Client: A glutamine on one of the target's strands lies among several residues of my antibody. The target is a WYL domain-containing protein from Actinomycetes.

Its sequence is: MSCVEPTGDPVHRPEGFDLAESWREIADEVDRRRTPLEIQAICVPHGIGLLRMGLGDRLEVGGSTADGRIEVVIRGYNEHTLAGELAGLIEWLEVTGPPGVRDHLASIGNALVERYG

My starting Fv is: VH: DVQLQESGPSLVKPSQTLSLTCSVTGDSIYSGRVSWIRKFPGNRLEYMGYVNSSGKANYNPSLKSRISITRDTSKNQYYLDLNSVTTEDTATYYCANFMMSYWGQGTLVTVSA VL: DIVLTQSPATLSVTPGNSVSLSCRASQSVRDYRHWYQQKSHESPRLLIKYESTRMSGIPSRFSGSGSGTDFTLSINSVETEDFGMYFCQQGRRSLTTFGGGTKLEIK

In silico complex, binder last:
């Protein structure tokens, strides 16, 4: 990721400027723009590491539910590609919304059964 | 389940900084983003911003010049600082969890001379 | 950004009757639309997330419907505990917004 290059001229640096923090802020904004789709899900605790490995910063971990599973938000580029990724995570993950994504997952499941069942 | 509770002063003078704390209990350190929302007299709700599980914040642009939302993971606490307040900042302030499914009880902050 | 306009501002109803509360968005929010209830002296409570998904513990008399620009919260056979404020919310854009609210009161 490449956003802004420092000038190297200290006279133009604002007081309190932190180059590393500025780059991180810019990178975060670009990432949010490129993955605008969010979905909510719940994940078994032992699946969090696997989700992080595959999803990286697109995964946001929340608190526990009453049954001990972990609330998560997952960002994606579009519904089609995200649904494919989520289908592969079915063993650890249950999508709780929005319904469009859940419907898409069901469609994938039906197609898989038809092709391979 | 997650429980949230706001604390801080109920009266703040104009031009001062309003500082509130959200304490999160009933859950592990897996708490995700915590949002701050305020309700003005007249029942209008305004989303103020959040800080997420990695400490990154995102703010309502109308407040960006004077708002700070931070966290202390060791205490499971989240902080709202609003600088340079005016009487128009009088509101009930709430914190809410990751999914906005649990809200704190709210704390009324009055900005008055 | 996205403006949510709720109507009516106040809705008077006799318990046992059914009502519908409307929310209009200035642009489509797809199924990223949520409903909250706030009773006197209480915090807001999430009733419906993502168009039509009832939260755990919310009675089946509450339902959400509509489109990404015109959506509705329906309460079938209003009960006395249902009176209070109702807010819609959009979560499609990074800055979430709320509607101005509808007060549900006894007729």
């Amino acid at each position: 990721m490449s956003c802004v290059e420092p000038t190297g001229d200290p006279v133009h640096r604002p007081e309190g400027f932190d180059l590393a923090e500025s780059w991180r802020e810019i990178a975060d904004e670009v990432d949010r723009r490129r993955t605008p789709l969010e979905i909510q899900a719940i994940c078994v605790p032992h699946g969090i590491g696997l989700l992080r490995m595959g999803l990286g910063d697109r995964l946001e971990v929340g608190g526990s539910t009453a049954d001990g599973r972990i609330e998560v938000v997952i960002r994606g580029y579009n519904e089609h590609t995200l649904a494919g990724e989520l289908a592969g995570l079915i063993e650890w993950l249950e999508v709780t919304g929005p319904p469009g994504v859940r419907d898409h997952l069901a469609s994938i499941g039906n197609a898989l059964v038809e092709r391979y069942g | 389940d997650v429980q949230l509770q706001e604390s801080g002063p109920s009266l703040v003078k104009p031009s001062q900084t309003l500082s509130l704390t959200c304490s999160v209990t009933g859950d592990s350190i897996y708490s995700g983003r915590v949002s701050w929302i305020r309700k003005f007299p007249g029942n209008r709700l305004e989303y103020m911003g959040y800080v997420n599980s990695s400490g990154k914040a995102n703010y309502n642009p109308s407040l960006k010049s004077r708002i700070s939302i931070t966290r202390d993971t060791s205490k499971n606490q989240y902080y709202l600082d609003l600088n340079s307040v005016t009487t128009e900042d009088t509101a009930t302030y709430y914190c809410a969890n990751f999914m906005m499914s649990y809200w704190g009880q709210g704390t009324l902050v009055t900005v008055s001379a | 950004d996205i403006v949510l306009t709720q109507s009516p501002a106040t809705l008077s109803v006799t318990p046992g009757n059914s009502v519908s509360l409307s929310c209009r968005a200035s642009q489509s929010v797809r199924d990223y639309r949520h409903w909250y209830q706030q009773k006197s002296h209480e915090s807001p409570r999430l009733l419906i997330k993502y168009e039509s998904t009832r939260m755990s513990g919310i009675p089946s008399r509450f339902s959400g419907s509509g489109s990404g620009t015109d959506f509705t919260l329906s309460i079938n056979s209003v009960e006395t505990e249902d009176f209070g404020m109702y807010f819609c919310q959009q979560g499609r854009r990074s800055l979430t917004t709320f509607g101005g609210g509808t007060k549900l009161e006894i007729k």

Consultant: That is Gln40, approached by heavy Met99, light Lys49 and light Tyr50. Nearby, heavy Arg33 pairs with the acidic Glu38 and Glu60. Numbering runs sequentially along each chain, and residues not marked heavy or light are the target's. Every structure and change in binding here is a prediction, with no measurement behind it.

Client: What does heavy lysine 56 to arginine do?

Consultant: It is predicted to be tolerated, ranking about the same. This CDR-H2 lysine forms a salt bridge with Asp28 on a target helix, and arginine, also long and positive, does likewise. The starting design stays.

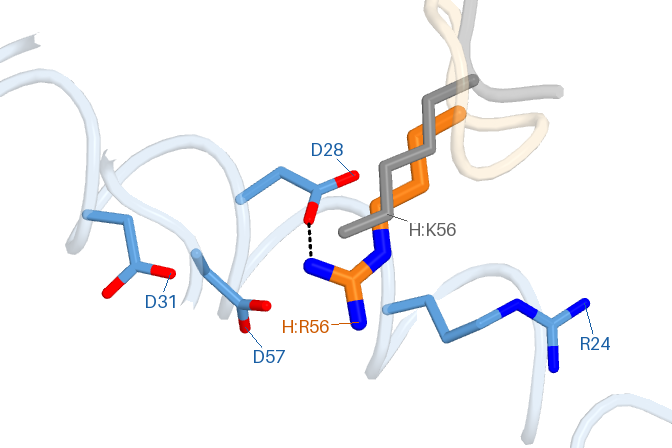
Heavy lysine 56 to arginine near Asp28 and Asp57, with the old side chain gray, the new one orange and target residues blue. Here and below, any dashes link polar atoms that lie close in one sampled model; the text goes by what most predictions agree on, which may be fewer bonds.

Client: And heavy glycine 32 to threonine with light tyrosine 32 to phenylalanine?

Consultant: That is a large predicted loss. Heavy Gly32 only grazes Glu60 and Val61, while light Tyr32 rests against Leu37, Glu38 and Pro98 and hydrogen-bonds to the Glu38 backbone. Losing its hydroxyl could matter, but the candidate has no reliable pose, and neither substitution is isolated.

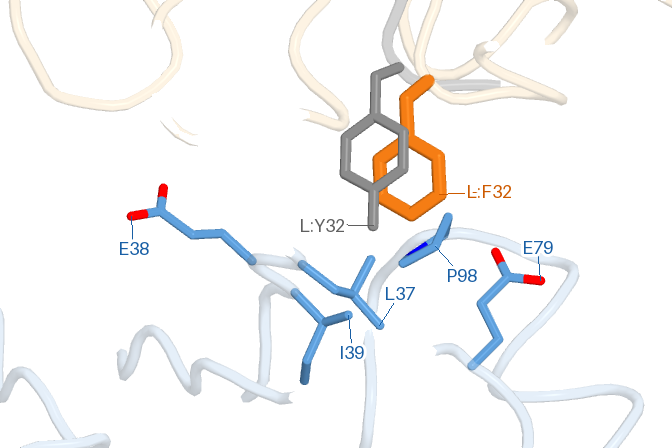
Light tyrosine 32 to phenylalanine, with Leu37, Glu38 and Pro98.

Client: What about light aspartate 31 to phenylalanine plus light tyrosine 50 to phenylalanine?

Consultant: The pair ranks worse. Light Asp31 hydrogen-bonds to the Gly100 backbone, and light Tyr50 to Gln40. Phenylalanine can supply neither bond, a plausible cause, though this candidate's placement is too uncertain to show it.

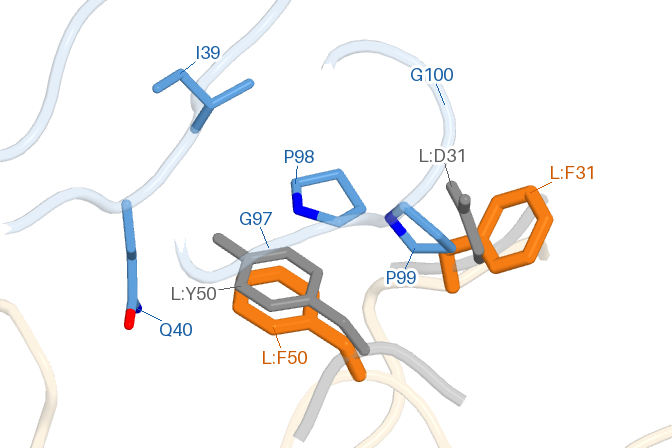
Light aspartate 31 and tyrosine 50, each to phenylalanine, near Gln40, Pro98 and Gly100.

Client: Heavy tyrosine 30 to lysine, together with light lysine 49 to isoleucine?

Consultant: These are predicted to be very damaging. Heavy Tyr30 covers Gly62, and light Lys49, in the framework, hydrogen-bonds to Gln40 and Thr96, which isoleucine's side chain cannot do. With no dependable pose, I cannot divide the blame.

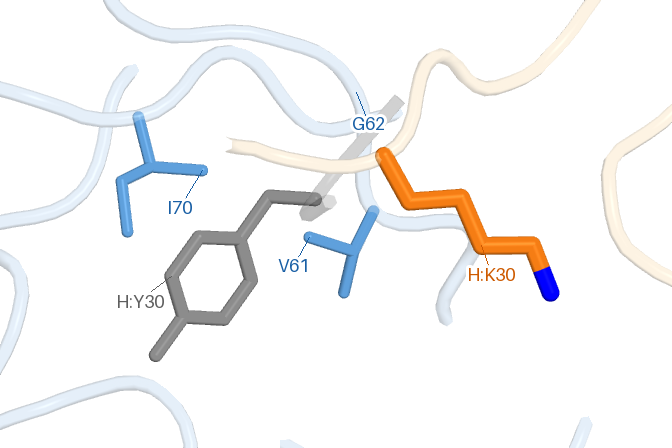
Heavy tyrosine 30 to lysine, beside Val61 and Gly62.

Client: Suppose I change only light tyrosine 32 to tryptophan.

Consultant: It ranks far worse, and no convincing pose emerges. Tryptophan is bulkier and lacks the hydroxyl, so I infer that the space by Leu37, Glu38 and Pro98 suits tyrosine's particular shape and hydrogen bonding.

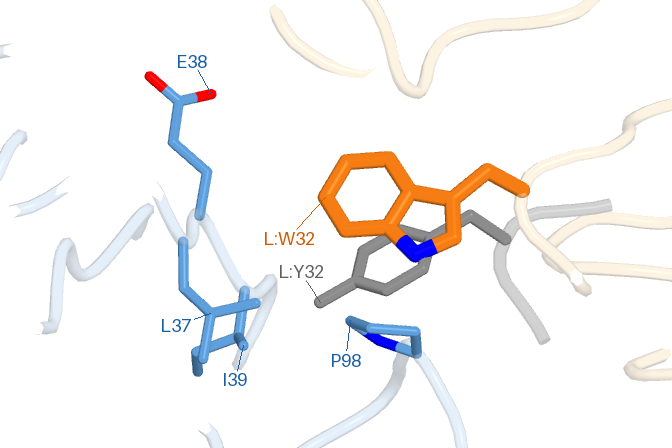
Light tyrosine 32 to tryptophan, among Leu37, Glu38 and Pro98.

Client: How about heavy lysine 56 to histidine with heavy methionine 99 to glutamine?

Consultant: Together they are predicted to be neutral. Histidine gives up the Asp28 salt bridge but hydrogen-bonds to Arg32. In CDR-H3, glutamine trades methionine's packing against Gln40, Glu71 and Val73 for a hydrogen bond to Glu71. The pose moves, breaking the bonds from heavy Asp27 to Ser64 and light Lys49 to Gln40. Gains may offset losses; neither substitution is kept.

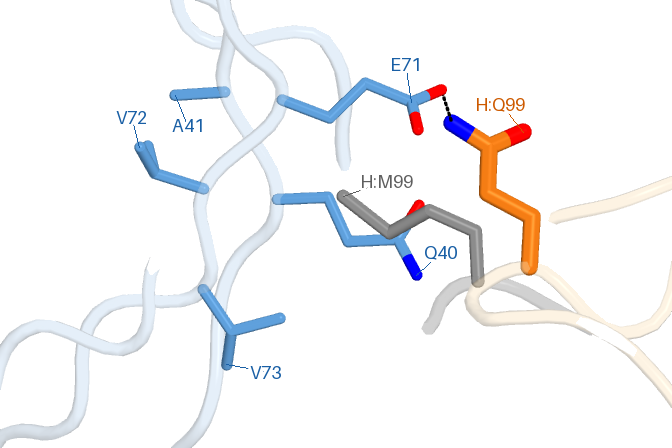
Heavy methionine 99 to glutamine, near Gln40, Glu71 and Val73.

Client: And heavy aspartate 27 to serine?

Consultant: The ranking is essentially unchanged. This CDR-H1 aspartate lies against Gly63 and hydrogen-bonds to the Ser64 backbone, whereas the shorter serine only brushes Gly62 and Gly63. That bond appears dispensable. The starting sequence remains the best design so far.

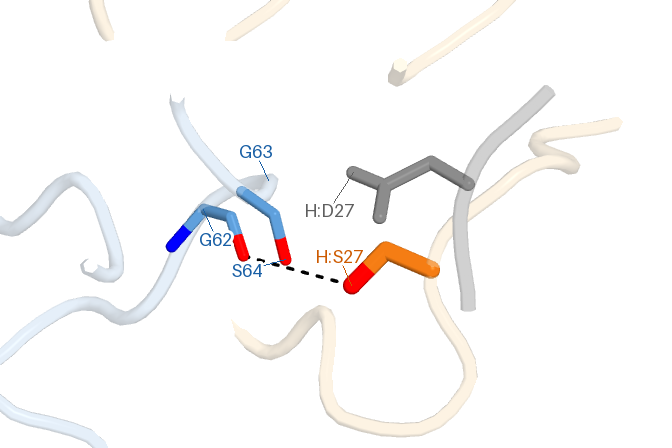
Heavy aspartate 27 to serine, alongside Gly62, Gly63 and Ser64.

Client: What follows from heavy tyrosine 30 to threonine and light arginine 92 to tyrosine?

Consultant: A predicted gain, and both are carried forward. Heavy Thr30 loses the contact with Gly62, but in CDR-L3, light Tyr92 settles against Leu37, where arginine had no lasting contact. Heavy Asn52 also reaches Glu60 and light Arg93 reaches Pro36, while heavy Asp27 loses its Ser64 bond. Covering a hydrophobic leucine with a ring may help, though the substitutions are not separated.

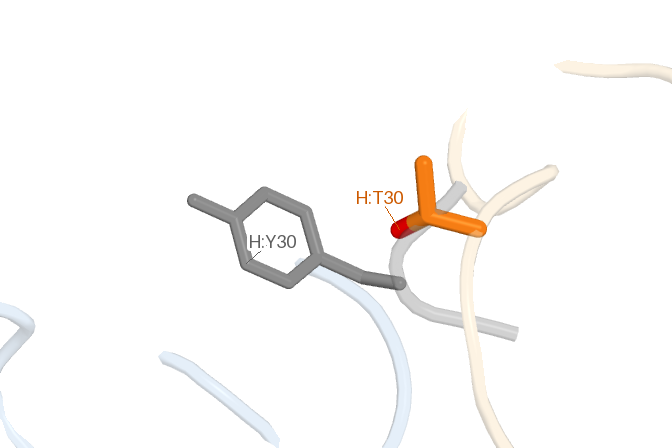
Heavy tyrosine 30 to threonine, with the old binder laid onto the new pose and no target residue close enough to draw.

Client: On that design, what about heavy glycine 32 to valine?

Consultant: It is predicted to be advantageous and joins the best design so far. Glycine scarcely reaches the target, whereas valine presses against Glu60, Gly62 and Val73, probably filling a gap over the strands. The pose adjusts: heavy Thr30 meets Gly62 and makes a backbone-to-backbone hydrogen bond with Gly63, and heavy Ser53 bonds to the Val61 backbone. Heavy Arg33 and heavy Phe98 give up some packing. The earlier, similarly sized threonine came with a light-chain substitution, so it does not show that this position must stay empty.

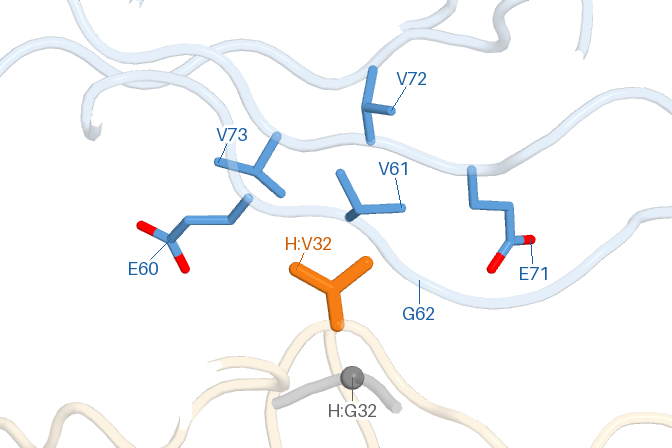
Heavy glycine 32 to valine, with Glu60, Gly62 and Val73.

Client: And heavy lysine 56 to glutamate?

Consultant: This candidate ranks far worse. The lysine now bridges both Asp28 and Asp57; glutamate holds neither and is presumably repelled. As the pose changes, heavy Ala57 and heavy Asn58 lose hydrogen bonds to Arg32, and light Asp31 comes close to the like-charged Glu79. Lysine stays.

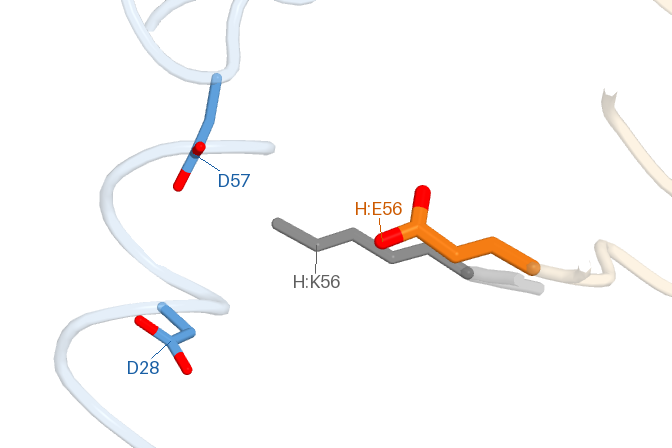
Heavy lysine 56 to glutamate, with Asp28 and Asp57.

Client: What does light tyrosine 50 to phenylalanine do by itself?

Consultant: It brings a predicted loss. The CDR-L2 ring still lies against Gln40, Gly97 and Pro98, but the Gln40 hydrogen bond and the Pro99 contact disappear. The binder repositions, taking heavy Thr30 away from Gly62 and Gly63. Since only a hydroxyl is removed, that group probably helps set the pose.

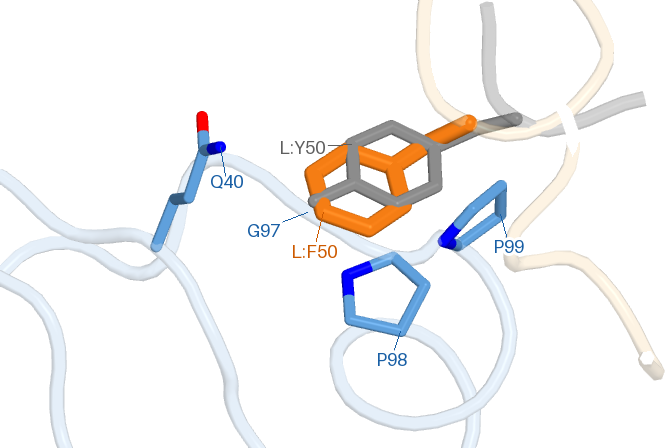
Light tyrosine 50 to phenylalanine, near Gln40, Gly97, Pro98 and Pro99.

Client: Light arginine 93 to tryptophan?

Consultant: That is predicted to be severely damaging. Arginine leans on Pro36, but tryptophan finds no stable contact. Light Tyr50 also loses its bond to Gln40, and heavy Ala57 its bond to Arg32. The rigid ring may fit poorly, although the contacts do not explain such distant effects.

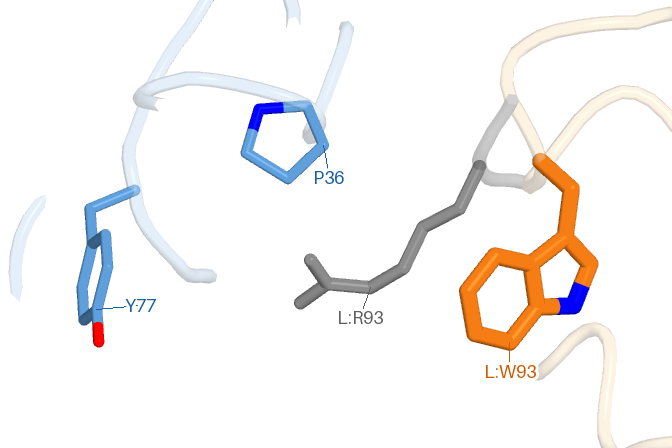
Light arginine 93 to tryptophan, near Pro36 and Tyr77.

Client: And light arginine 93 to leucine with light serine 94 to glycine?

Consultant: The candidate ranks better and becomes the best design so far. Leucine keeps the Pro36 contact and adds Leu37, suggesting that this nonpolar patch suits a hydrophobic side chain smaller than tryptophan. Light position 94 has no persistent target contact either way. Glycine might help the loop adjust, so leucine cannot take sole credit.

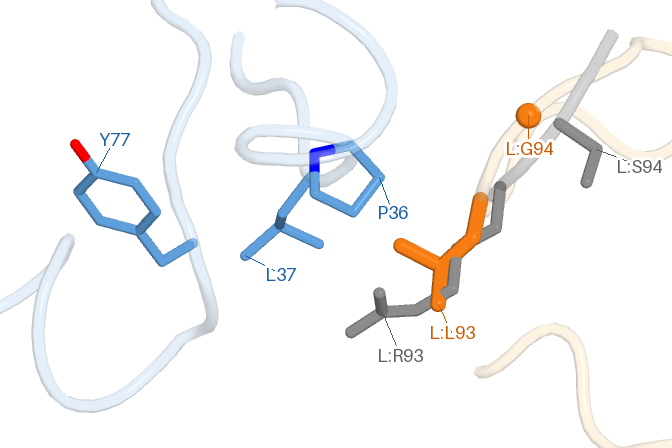
Light arginine 93 to leucine and serine 94 to glycine, with Pro36, Leu37 and Tyr77.

Client: What about heavy asparagine 58 to aspartate with light aspartate 31 to serine?

Consultant: The predicted loss is large, with no trustworthy pose. Heavy Asn58 lies against Arg32, where an acid might seem welcome. Light Asp31 touches Pro98 and bonds to the Gly100 backbone, which serine may be too short to reach. Either substitution could be responsible.

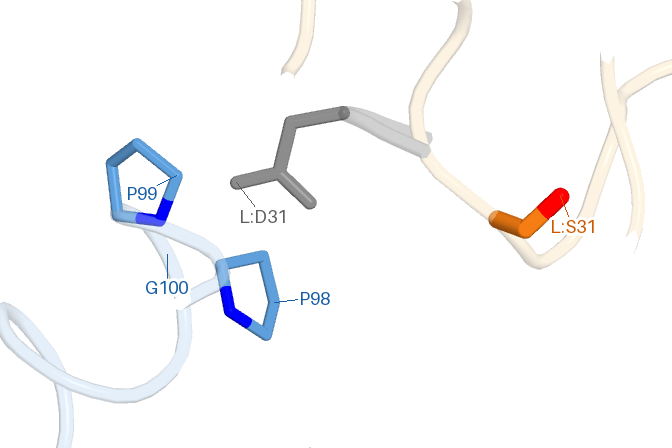
Light aspartate 31 to serine near Pro98, Pro99 and Gly100, with the variant laid onto the earlier design's pose.

Client: And heavy serine 31 to phenylalanine with heavy lysine 56 to aspartate?

Consultant: They rank far worse. Serine skims Gly62, and phenylalanine merely skims Val61. Aspartate forfeits the salt bridges to Asp28 and Asp57, and the displaced binder loses contacts with Gly62, Gly63 and Ser64. Charge reversal is the likely problem, given the glutamate result, but phenylalanine may contribute.

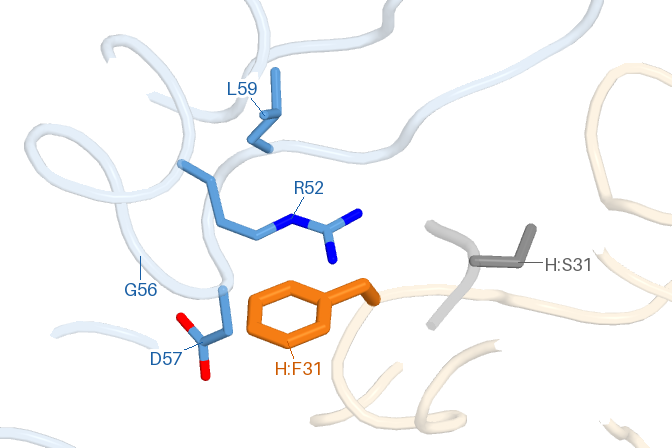
Heavy serine 31 to phenylalanine near Gly56, Asp57 and Leu59, with the old binder laid onto the new pose.

Client: Which design comes out best overall?

Consultant: The one combining heavy Thr30 and Val32 with light Tyr92, Leu93 and Gly94. It ranks far better than the start, and its interface is predicted with confidence.

Its sequence is: VH: DVQLQESGPSLVKPSQTLSLTCSVTGDSITSVRVSWIRKFPGNRLEYMGYVNSSGKANYNPSLKSRISITRDTSKNQYYLDLNSVTTEDTATYYCANFMMSYWGQGTLVTVSA VL: DIVLTQSPATLSVTPGNSVSLSCRASQSVRDYRHWYQQKSHESPRLLIKYESTRMSGIPSRFSGSGSGTDFTLSINSVETEDFGMYFCQQGYLGLTTFGGGTKLEIK

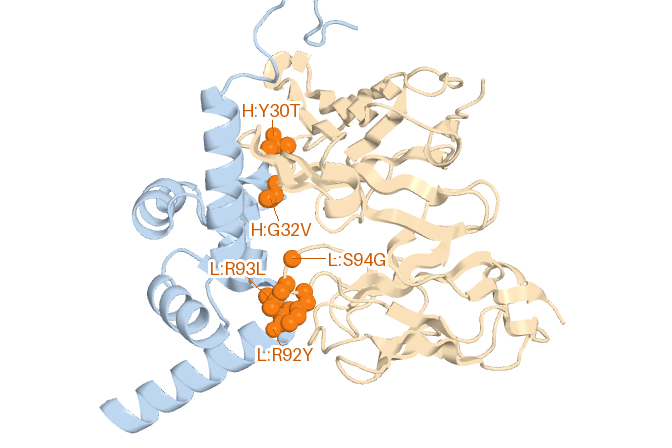
The whole final complex, with the target pale blue, the binder pale orange and side chains that differ from the start as orange spheres.

Client: So what does this target want from a binder?

Consultant: The predictions favor a compact hydrophobic side chain at heavy 32, over Gly62 and Val73, and nonpolar cover for Pro36 and Leu37, supplied here by light Tyr92 and Leu93. They favor tyrosine at light 32 and light 50, combining ring packing with hydrogen bonds to the Glu38 backbone and Gln40. Lysine or arginine suits heavy 56, opposite Asp28 and Asp57, though histidine is tolerated in one pairing.

Heavy Arg33 against Glu38 and Glu60, light Arg30 against Glu79, and heavy Phe98 against Gln40 and Val73 also carry the modelled interface, but no candidate varies them. Light Asp31 looks worth keeping, although it is only ever changed in pairs.

The predictions argue against an acid at heavy 56, tryptophan at light 32 or light 93, and removing the hydroxyl of light Tyr50.